Q: The target is a BadM/Rrf2 family transcriptional regulator from Spirochaetales: MLKISTKGQYALLLMTDLAEQDPSKYVALKILSHRHNLSIKYAEQILMQLSKTGLVVGLRGNNGGYRLAKTPDQYTAGEILRAMEGNLSPKGVSEGNTVSSVGNDAFWQGFDEAVNHYVDSITLEQIAEKNREFNGFDYVI

The starting design is a 71-residue minibinder: HLTPLEREAIELRGDIRVMKRKLARARRLLAAARRDGSAMVAKYAFFVESFESQLQFYQDELQKTLEKMAQ

Folding the sequences together gives this model.
Amino acid sequence: MLKISTKGQYALLLMTDLAEQDPSKYVALKILSHRHNLSIKYAEQILMQLSKTGLVVGLRGNNGGYRLAKTPDQYTAGEILRAMEGNLSPKGVSEGNTVSSVGNDAFWQGFDEAVNHYVDSITLEQIAEKNREFNGFDYVI
Amino acid sequence: HLTPLEREAIELRGDIRVMKRKLARARRLLAAARRDGSAMVAKYAFFVESFESQLQFYQDELQKTLEKMAQ
């Protein structure tokens, strides 16, 4: 079964949040973390990793925060997830965690390729536009 | 007088306590939702996973801080 980590899922949620905002404005870390029910340190870890890979731009200081590095249509879900997960290999057949035949290895390679094709076909803009079709998205605890 | 590392460890232990309480609450909500067949099962299951991941993050940070203090 394919399992994207919680950090990968929040990376996509945070990037989608930023895609919904004014692209010229930074969104404060405190605002982003509060909106998604995340501790500030946990959210910062994710945003720093996204910044390190060039997907967001961070600004220090009282008026600082994060914004997208490029327009939402220039991101794929795949590159966002890979910034957190590394290579997307749901089965991991090439890392020796498989007990299989050559035929099974070919099958799992095809599975990994299909997953990567899918996530690379979805833009951040498409995800953000889906949110705009609803009255918002609210995770509350 | 606390060193910076000692202060950080105290703060991380506090963060861990908060996450443990949030996780316990989320687990109770999930269990109730499952008993009731509620549409909220998926949402509460995600919150449990989220708080487990956040707890693990703070536990890892605390371990790093304690290793630095031992050097």

Where do they meet?

A: The binder's second helix lies across the target's helical residues Thr6, Gln9, Tyr10, Lys41, Tyr42 and Gln45, and its loop residues Lys3, Leu38 and Ser39. The binder's first helix also reaches target Lys41. All structures and binding effects here are computed, not measured, and may be mistaken.

Q: The first round changes binder Phe51 to Tyr and Ser53 to Asn, both in the second helix. Phe51 grazes target Asn37; Ser53 touches target Thr6 and hydrogen-bonds to Tyr42. Is predicted binding worse?

A: Yes, and the starting design remains the incumbent, the best so far. No reliable bound structure emerges, so contacts cannot explain why.

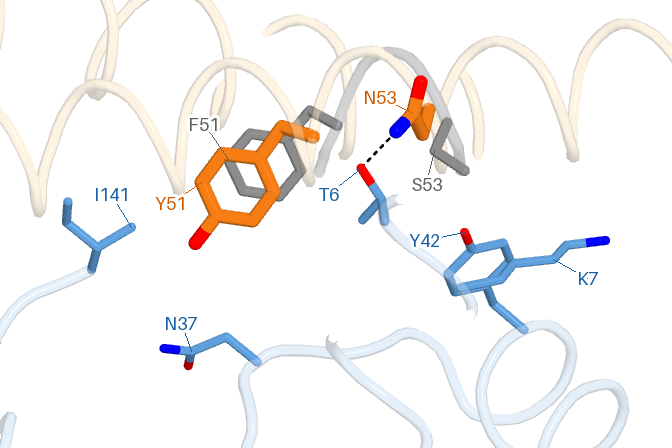
Ser53 to Asn and Phe51 to Tyr, old side chains gray and new orange, appear near target Thr6, Asn37 and Tyr42 in blue. Only one of the repeated predictions is pictured each time, with dashes for its possible hydrogen bonds; the discussion ignores those that don't recur across predictions.

Q: Next come Asp15 to Glu and Gln54 to Ile. First-helix Asp15 forms a salt bridge with target Lys41; Gln54 contacts target Leu38 and Tyr42 and hydrogen-bonds to Ser39's backbone. True or false: modelled binding is weaker.

A: True. The variant's placement is uncertain, but isoleucine's side chain cannot hydrogen-bond, which may contribute.

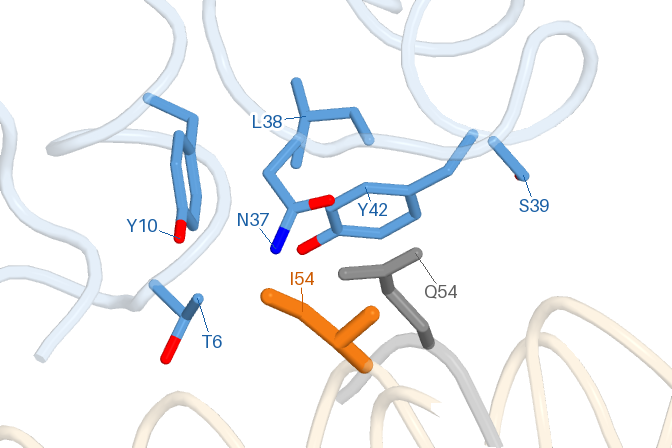
Gln54 to Ile appears beside target Leu38, Ser39 and Tyr42.

Q: Phe46 rests against target Gln9 and Tyr10, and Glu49 pairs with target Lys3. Do Phe46 to Glu and Glu49 to Gly favour complex formation?

A: They are predicted to disfavour it, leaving no dependable pose. Losing an aromatic surface and a salt bridge together is a plausible cause.

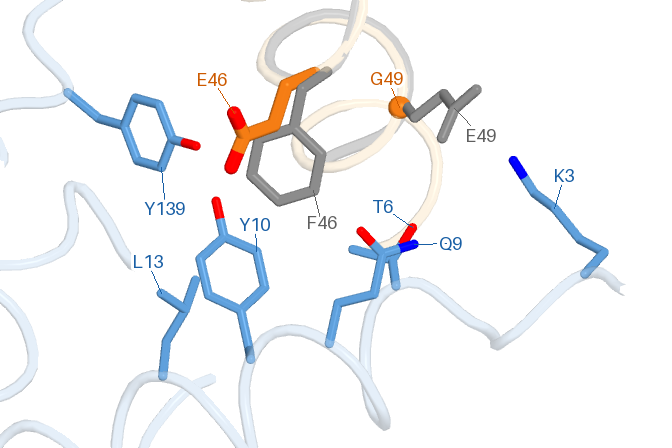
Phe46 to Glu and Glu49 to Gly are overlaid on the incumbent's pose near target Lys3, Gln9 and Tyr10.

Q: Ser50 hydrogen-bonds to target Tyr10, as Ser53 does to Tyr42. Which way does predicted affinity move with Ser50 to Gln and Ser53 to Tyr?

A: Downward. The new contacts are unresolved, though two larger side chains could crowd the target's helices.

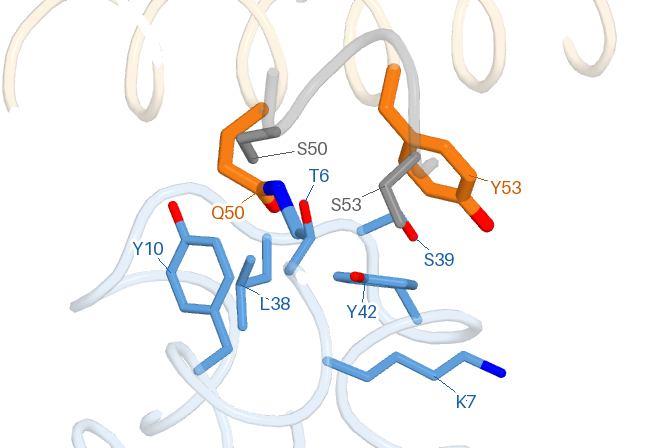
Ser50 to Gln and Ser53 to Tyr appear near target Thr6, Tyr10 and Tyr42.

Q: Take Glu49 to Phe and Tyr58 to Arg. Glu49 pairs with target Lys3; Tyr58 hydrogen-bonds to target Ser39 and leans on Lys41. Is this variant worse?

A: Yes, it is predicted to bind worse, with no clear placement. It removes a negative charge and adds a positive one near target lysines, which may be unfavourable.

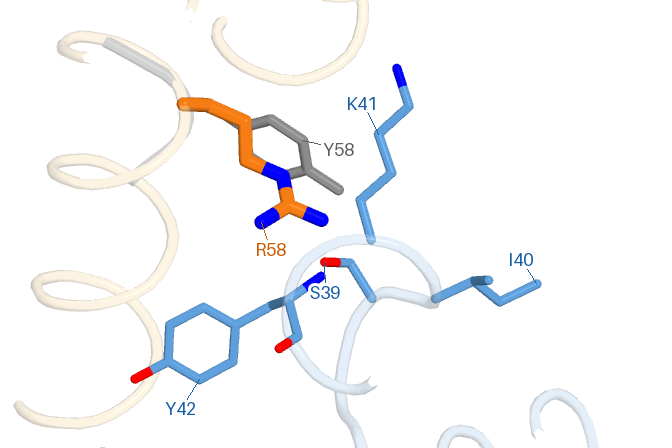
Tyr58 to Arg is overlaid on the incumbent's pose beside target Ser39 and Lys41.

Q: Phe46 to Tyr alters the ring against target Tyr10, and Gln54 to Val replaces the amide at target Ser39. True or false: predicted binding loosens.

A: True. No trustworthy pose results. Valine cannot keep the backbone hydrogen bond, though the added hydroxyl could also matter.

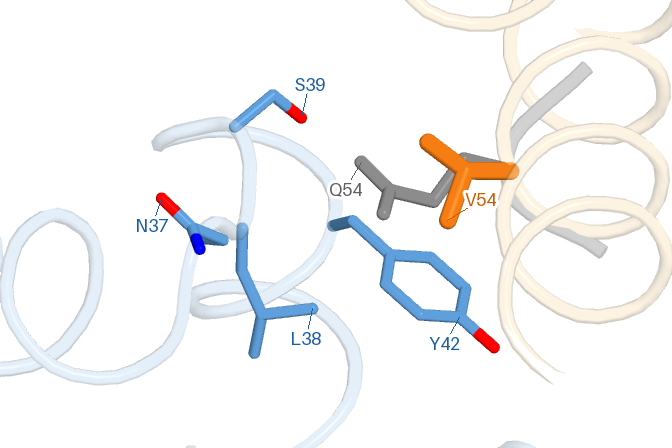
Gln54 to Val is shown with target Leu38, Ser39 and Tyr42.

Q: Phe47 brushes target Asn37, while Phe57 nestles among target Lys41, Tyr42 and Gln45. Is the complex favoured or disfavoured by Phe47 to Asp and Phe57 to Tyr?

A: Disfavoured, in the prediction. Both changes add polarity, but without a settled structure the cause stays open.

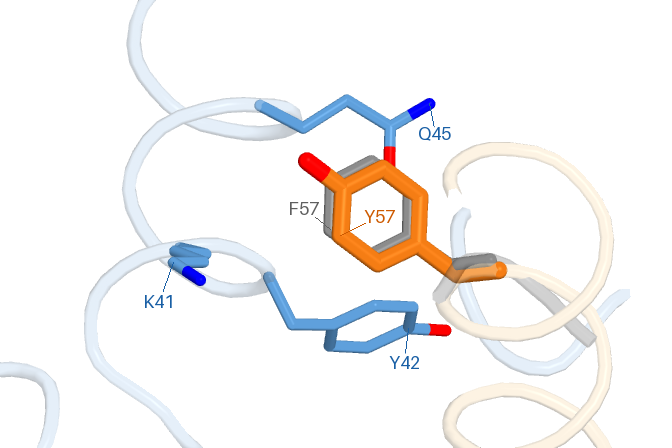
Phe57 to Tyr appears among target Lys41, Tyr42 and Gln45.

Q: Where does computed affinity go with Phe46 to Ser and Gln54 to Met, at the contacts with target Tyr10 and Ser39?

A: Down. The geometry is uncertain; serine probably covers less surface than the ring, and methionine lacks glutamine's amide.

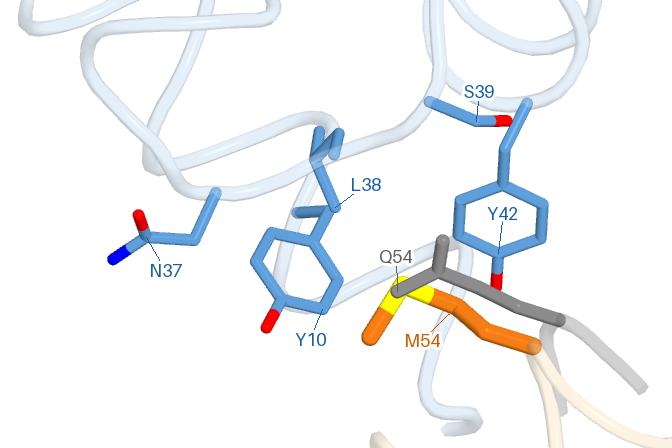
Gln54 to Met is drawn beside target Leu38, Ser39 and Tyr42.

Q: Ser50 to Gly and Ser53 to Asp replace the serines bonded to target Tyr10 and Tyr42. Is predicted binding worse?

A: No, it is better, and both changes enter the incumbent. Gly50 only skims target Thr6 and Tyr10. Asp53 contacts Thr6 and Tyr42, keeps the Tyr42 hydrogen bond and adds a salt bridge to target Lys7. Elsewhere, Phe46 reaches target Leu13 and Gln54 bonds to target Asn37's backbone, while Asp15 loses its salt bridge. Glycine may let the helix settle while aspartate supplies complementary charge, but neither change is tested alone.

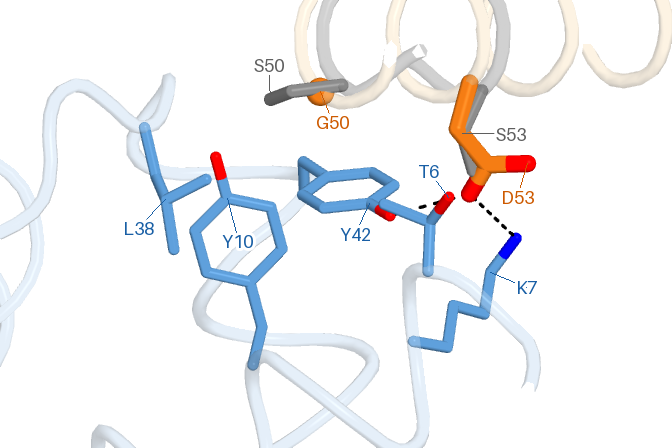
Ser53 to Asp and Ser50 to Gly appear with target Thr6, Lys7, Tyr10 and Tyr42.

Q: Now Asp53 to Trp and Gln54 to Met replace the partners of target Lys7 and the loop backbone. True or false: this binds less tightly than the new incumbent.

A: True, far less tightly by prediction. No credible pose emerges, and losing both sets of polar contacts is a likely reason.

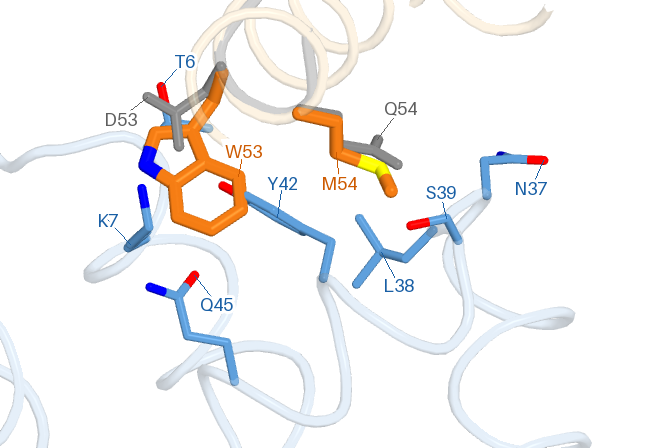
Asp53 to Trp and Gln54 to Met are overlaid on the incumbent's pose near target Lys7, Ser39 and Tyr42.

Q: Gly50 skims target Thr6 and Tyr10, and Phe57 lies against target Tyr42. Do Gly50 to Asp and Phe57 to Asn favour the modelled complex?

A: They strongly disfavour it. Contacts are unresolved, but aspartate may crowd a close approach while asparagine gives up nonpolar surface.

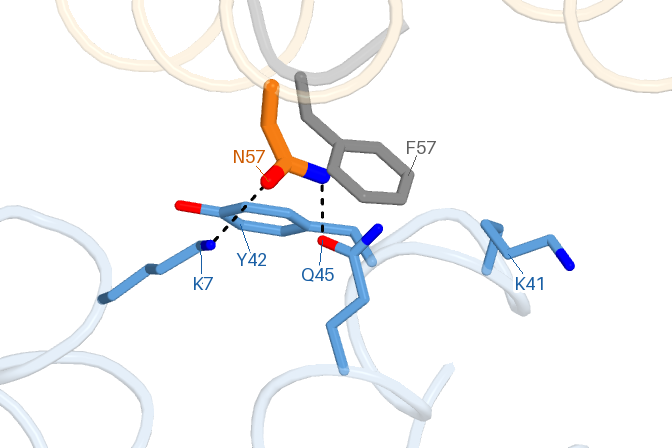
Phe57 to Asn is shown with target Lys41, Tyr42 and Gln45.

Q: First-helix Leu12 grazes target Lys41, which Phe57 also contacts. Which way does predicted affinity move with Leu12 to Tyr and Phe57 to Ile?

A: Sharply downward, with no reliable placement. Branched isoleucine may substitute poorly for a flat ring, though the tyrosine could contribute.

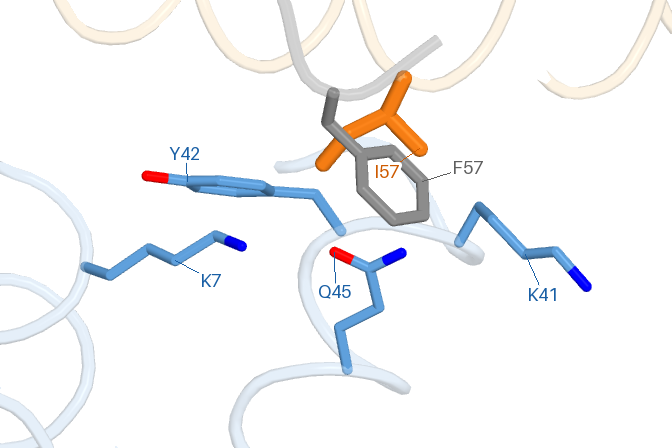
Phe57 to Ile appears beside target Lys41, Tyr42 and Gln45.

Q: Gln54 to Arg and Phe57 to His change two residues touching target Tyr42. Is computed binding worse?

A: Yes, far worse. The pose is uncertain, but arginine might be repelled by nearby target lysines, and histidine offers a smaller, more polar ring.

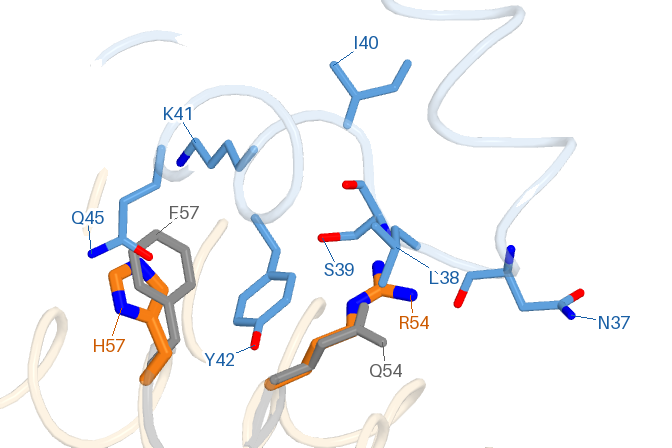
Gln54 to Arg and Phe57 to His are overlaid on the incumbent's pose near target Ser39, Lys41 and Tyr42.

Q: Consider Tyr58 to Leu and Glu67 to Asp. Tyr58 contacts target Ser39 and Lys41; Glu67, further along the second helix, has no lasting target contact. True or false: predicted binding weakens.

A: False; it is far tighter, and this variant becomes the incumbent. Leu58 rests on Ser39 without the old hydrogen bond, and binder Leu12 now settles against Lys41. Asp67 still has no steady partner, so a better fit around the smaller leucine seems the likelier cause, although that change is not isolated.

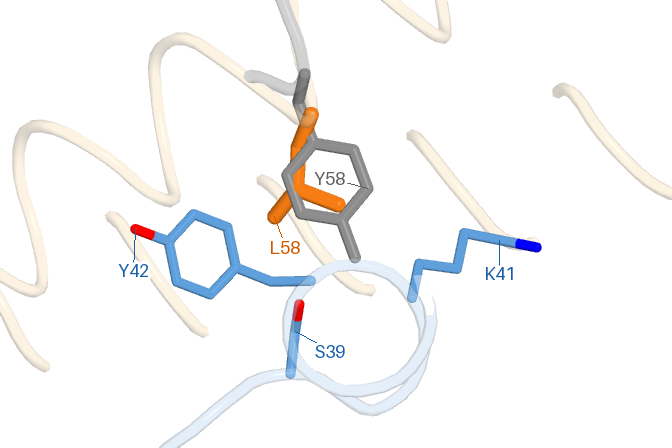
Tyr58 to Leu is drawn with target Ser39, Lys41 and Tyr42.

Q: Phe51 now rests on target Asn37, and Phe57 remains among target Lys41, Tyr42 and Gln45. Do Phe51 to Ser and Phe57 to Met favour association?

A: They are predicted to disfavour it heavily. Met57 keeps the same neighbours, but Ser51 disengages and Gln54 loses its bond to Asn37's backbone. A looser hold on that loop may be responsible, or methionine may fit less well.

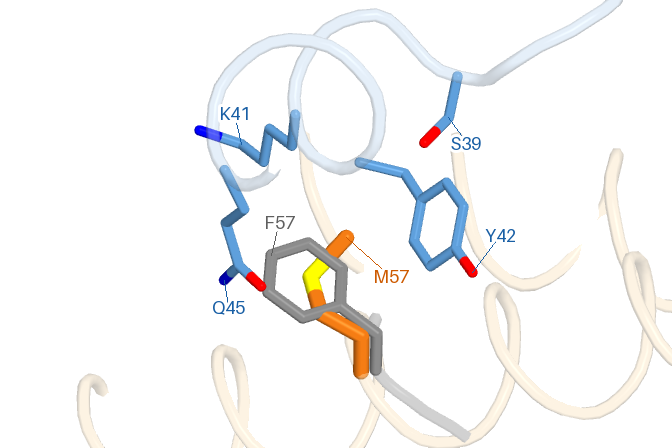
Phe57 to Met appears among target Lys41, Tyr42 and Gln45.

Q: Gln54 bonds to the target's loop backbone, and Leu58 touches its Ser39. Where does expected affinity go with Gln54 to Val and Leu58 to Gln?

A: Far down, without a dependable structure. Valine's inability to make those hydrogen bonds is again a possible cause.

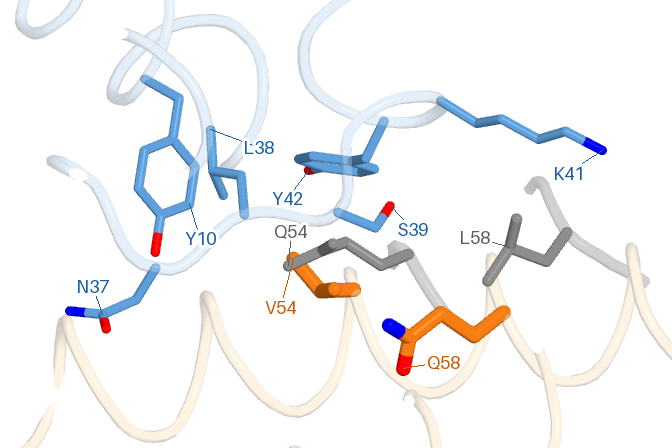
Gln54 to Val and Leu58 to Gln appear near target Asn37, Ser39 and Tyr42.

Q: Leu12 lies against target Lys41, while Gln59 has no steady target contact. Is predicted binding worse with Leu12 to Asn and Gln59 to Lys?

A: Yes. Asn12 hydrogen-bonds to Lys41, and Lys59 finds no partner. That bond may be worth less than leucine's nonpolar contact, or the added positive charge may hurt.

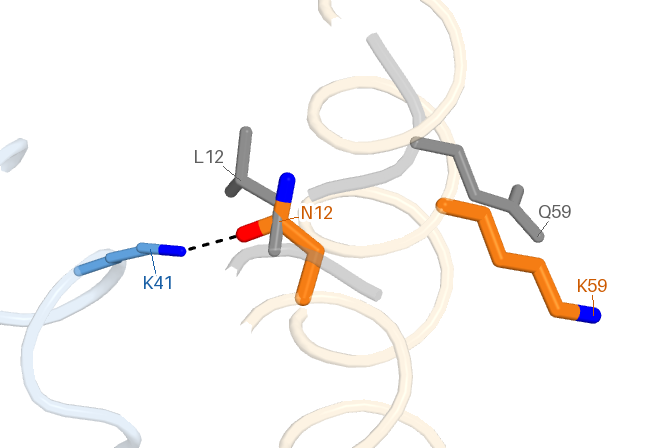
Leu12 to Asn and Gln59 to Lys are shown with target Lys41.

Q: Which way does modelled affinity move with Gly50 to Ser, where the binder skims target Tyr10, and Phe57 to Ala, where it covers target Lys41, Tyr42 and Gln45?

A: Steeply downward. Ser50 touches target Thr6 and regains the Tyr10 hydrogen bond, but Ala57 hardly reaches Tyr42 and Gln45. Phe46, Phe51 and Asp53 lose their respective contacts with target Leu13, Asn37 and Lys7. Removing the ring and filling the glycine's space may together shift the helix.

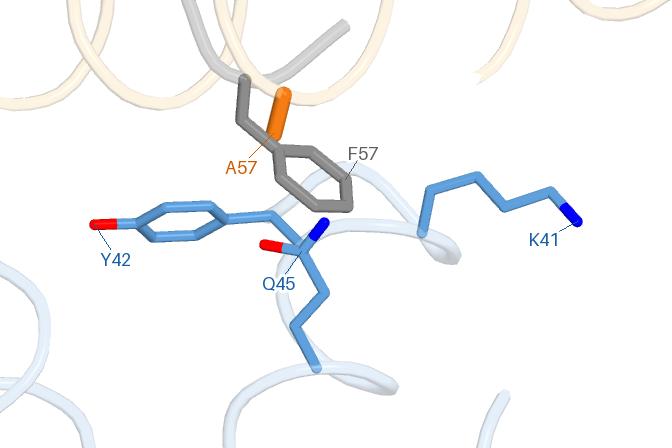
Phe57 to Ala is drawn beside target Lys41, Tyr42 and Gln45.

Q: Which design is best overall?

A: The one carrying Ser50 to Gly, Ser53 to Asp, Tyr58 to Leu and Glu67 to Asp. Its interface is confidently modelled, and it is predicted to bind far better than the start: HLTPLEREAIELRGDIRVMKRKLARARRLLAAARRDGSAMVAKYAFFVEGFEDQLQFLQDELQKTLDKMAQ

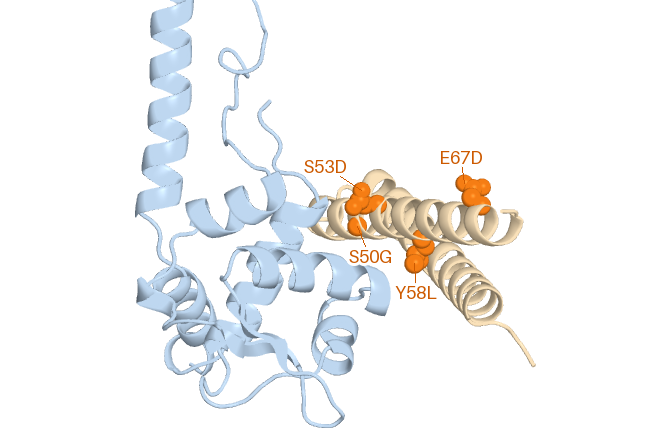
The final complex shows the target in pale blue, the binder in pale orange and the changed side chains as orange spheres.

Q: What does this target want from a binder?

A: The predictions favour a helix with a polar centre flanked by nonpolar side chains. Centrally, Asp53 pairs with target Lys7 and bonds to Tyr42, Gln54's amide holds the backbone of target Asn37 and Ser39, and Gly50 appears to leave room. Around them, Phe46 covers target Gln9, Tyr10 and Leu13, Phe51 meets Asn37, and Phe57 sits among Lys41, Tyr42 and Gln45. Binder Leu58, Leu12 and Glu49 engage target Ser39, Lys41 and Lys3, respectively.

Because changes come in pairs, individual preferences are inferences. Still, the predictions argue against replacing binder Phe46, Gln54 or Phe57, enlarging position 50, putting bulky rings at 53, or adding positive charge near the target's lysines. They also suggest that an extra hydrogen bond need not repay lost packing.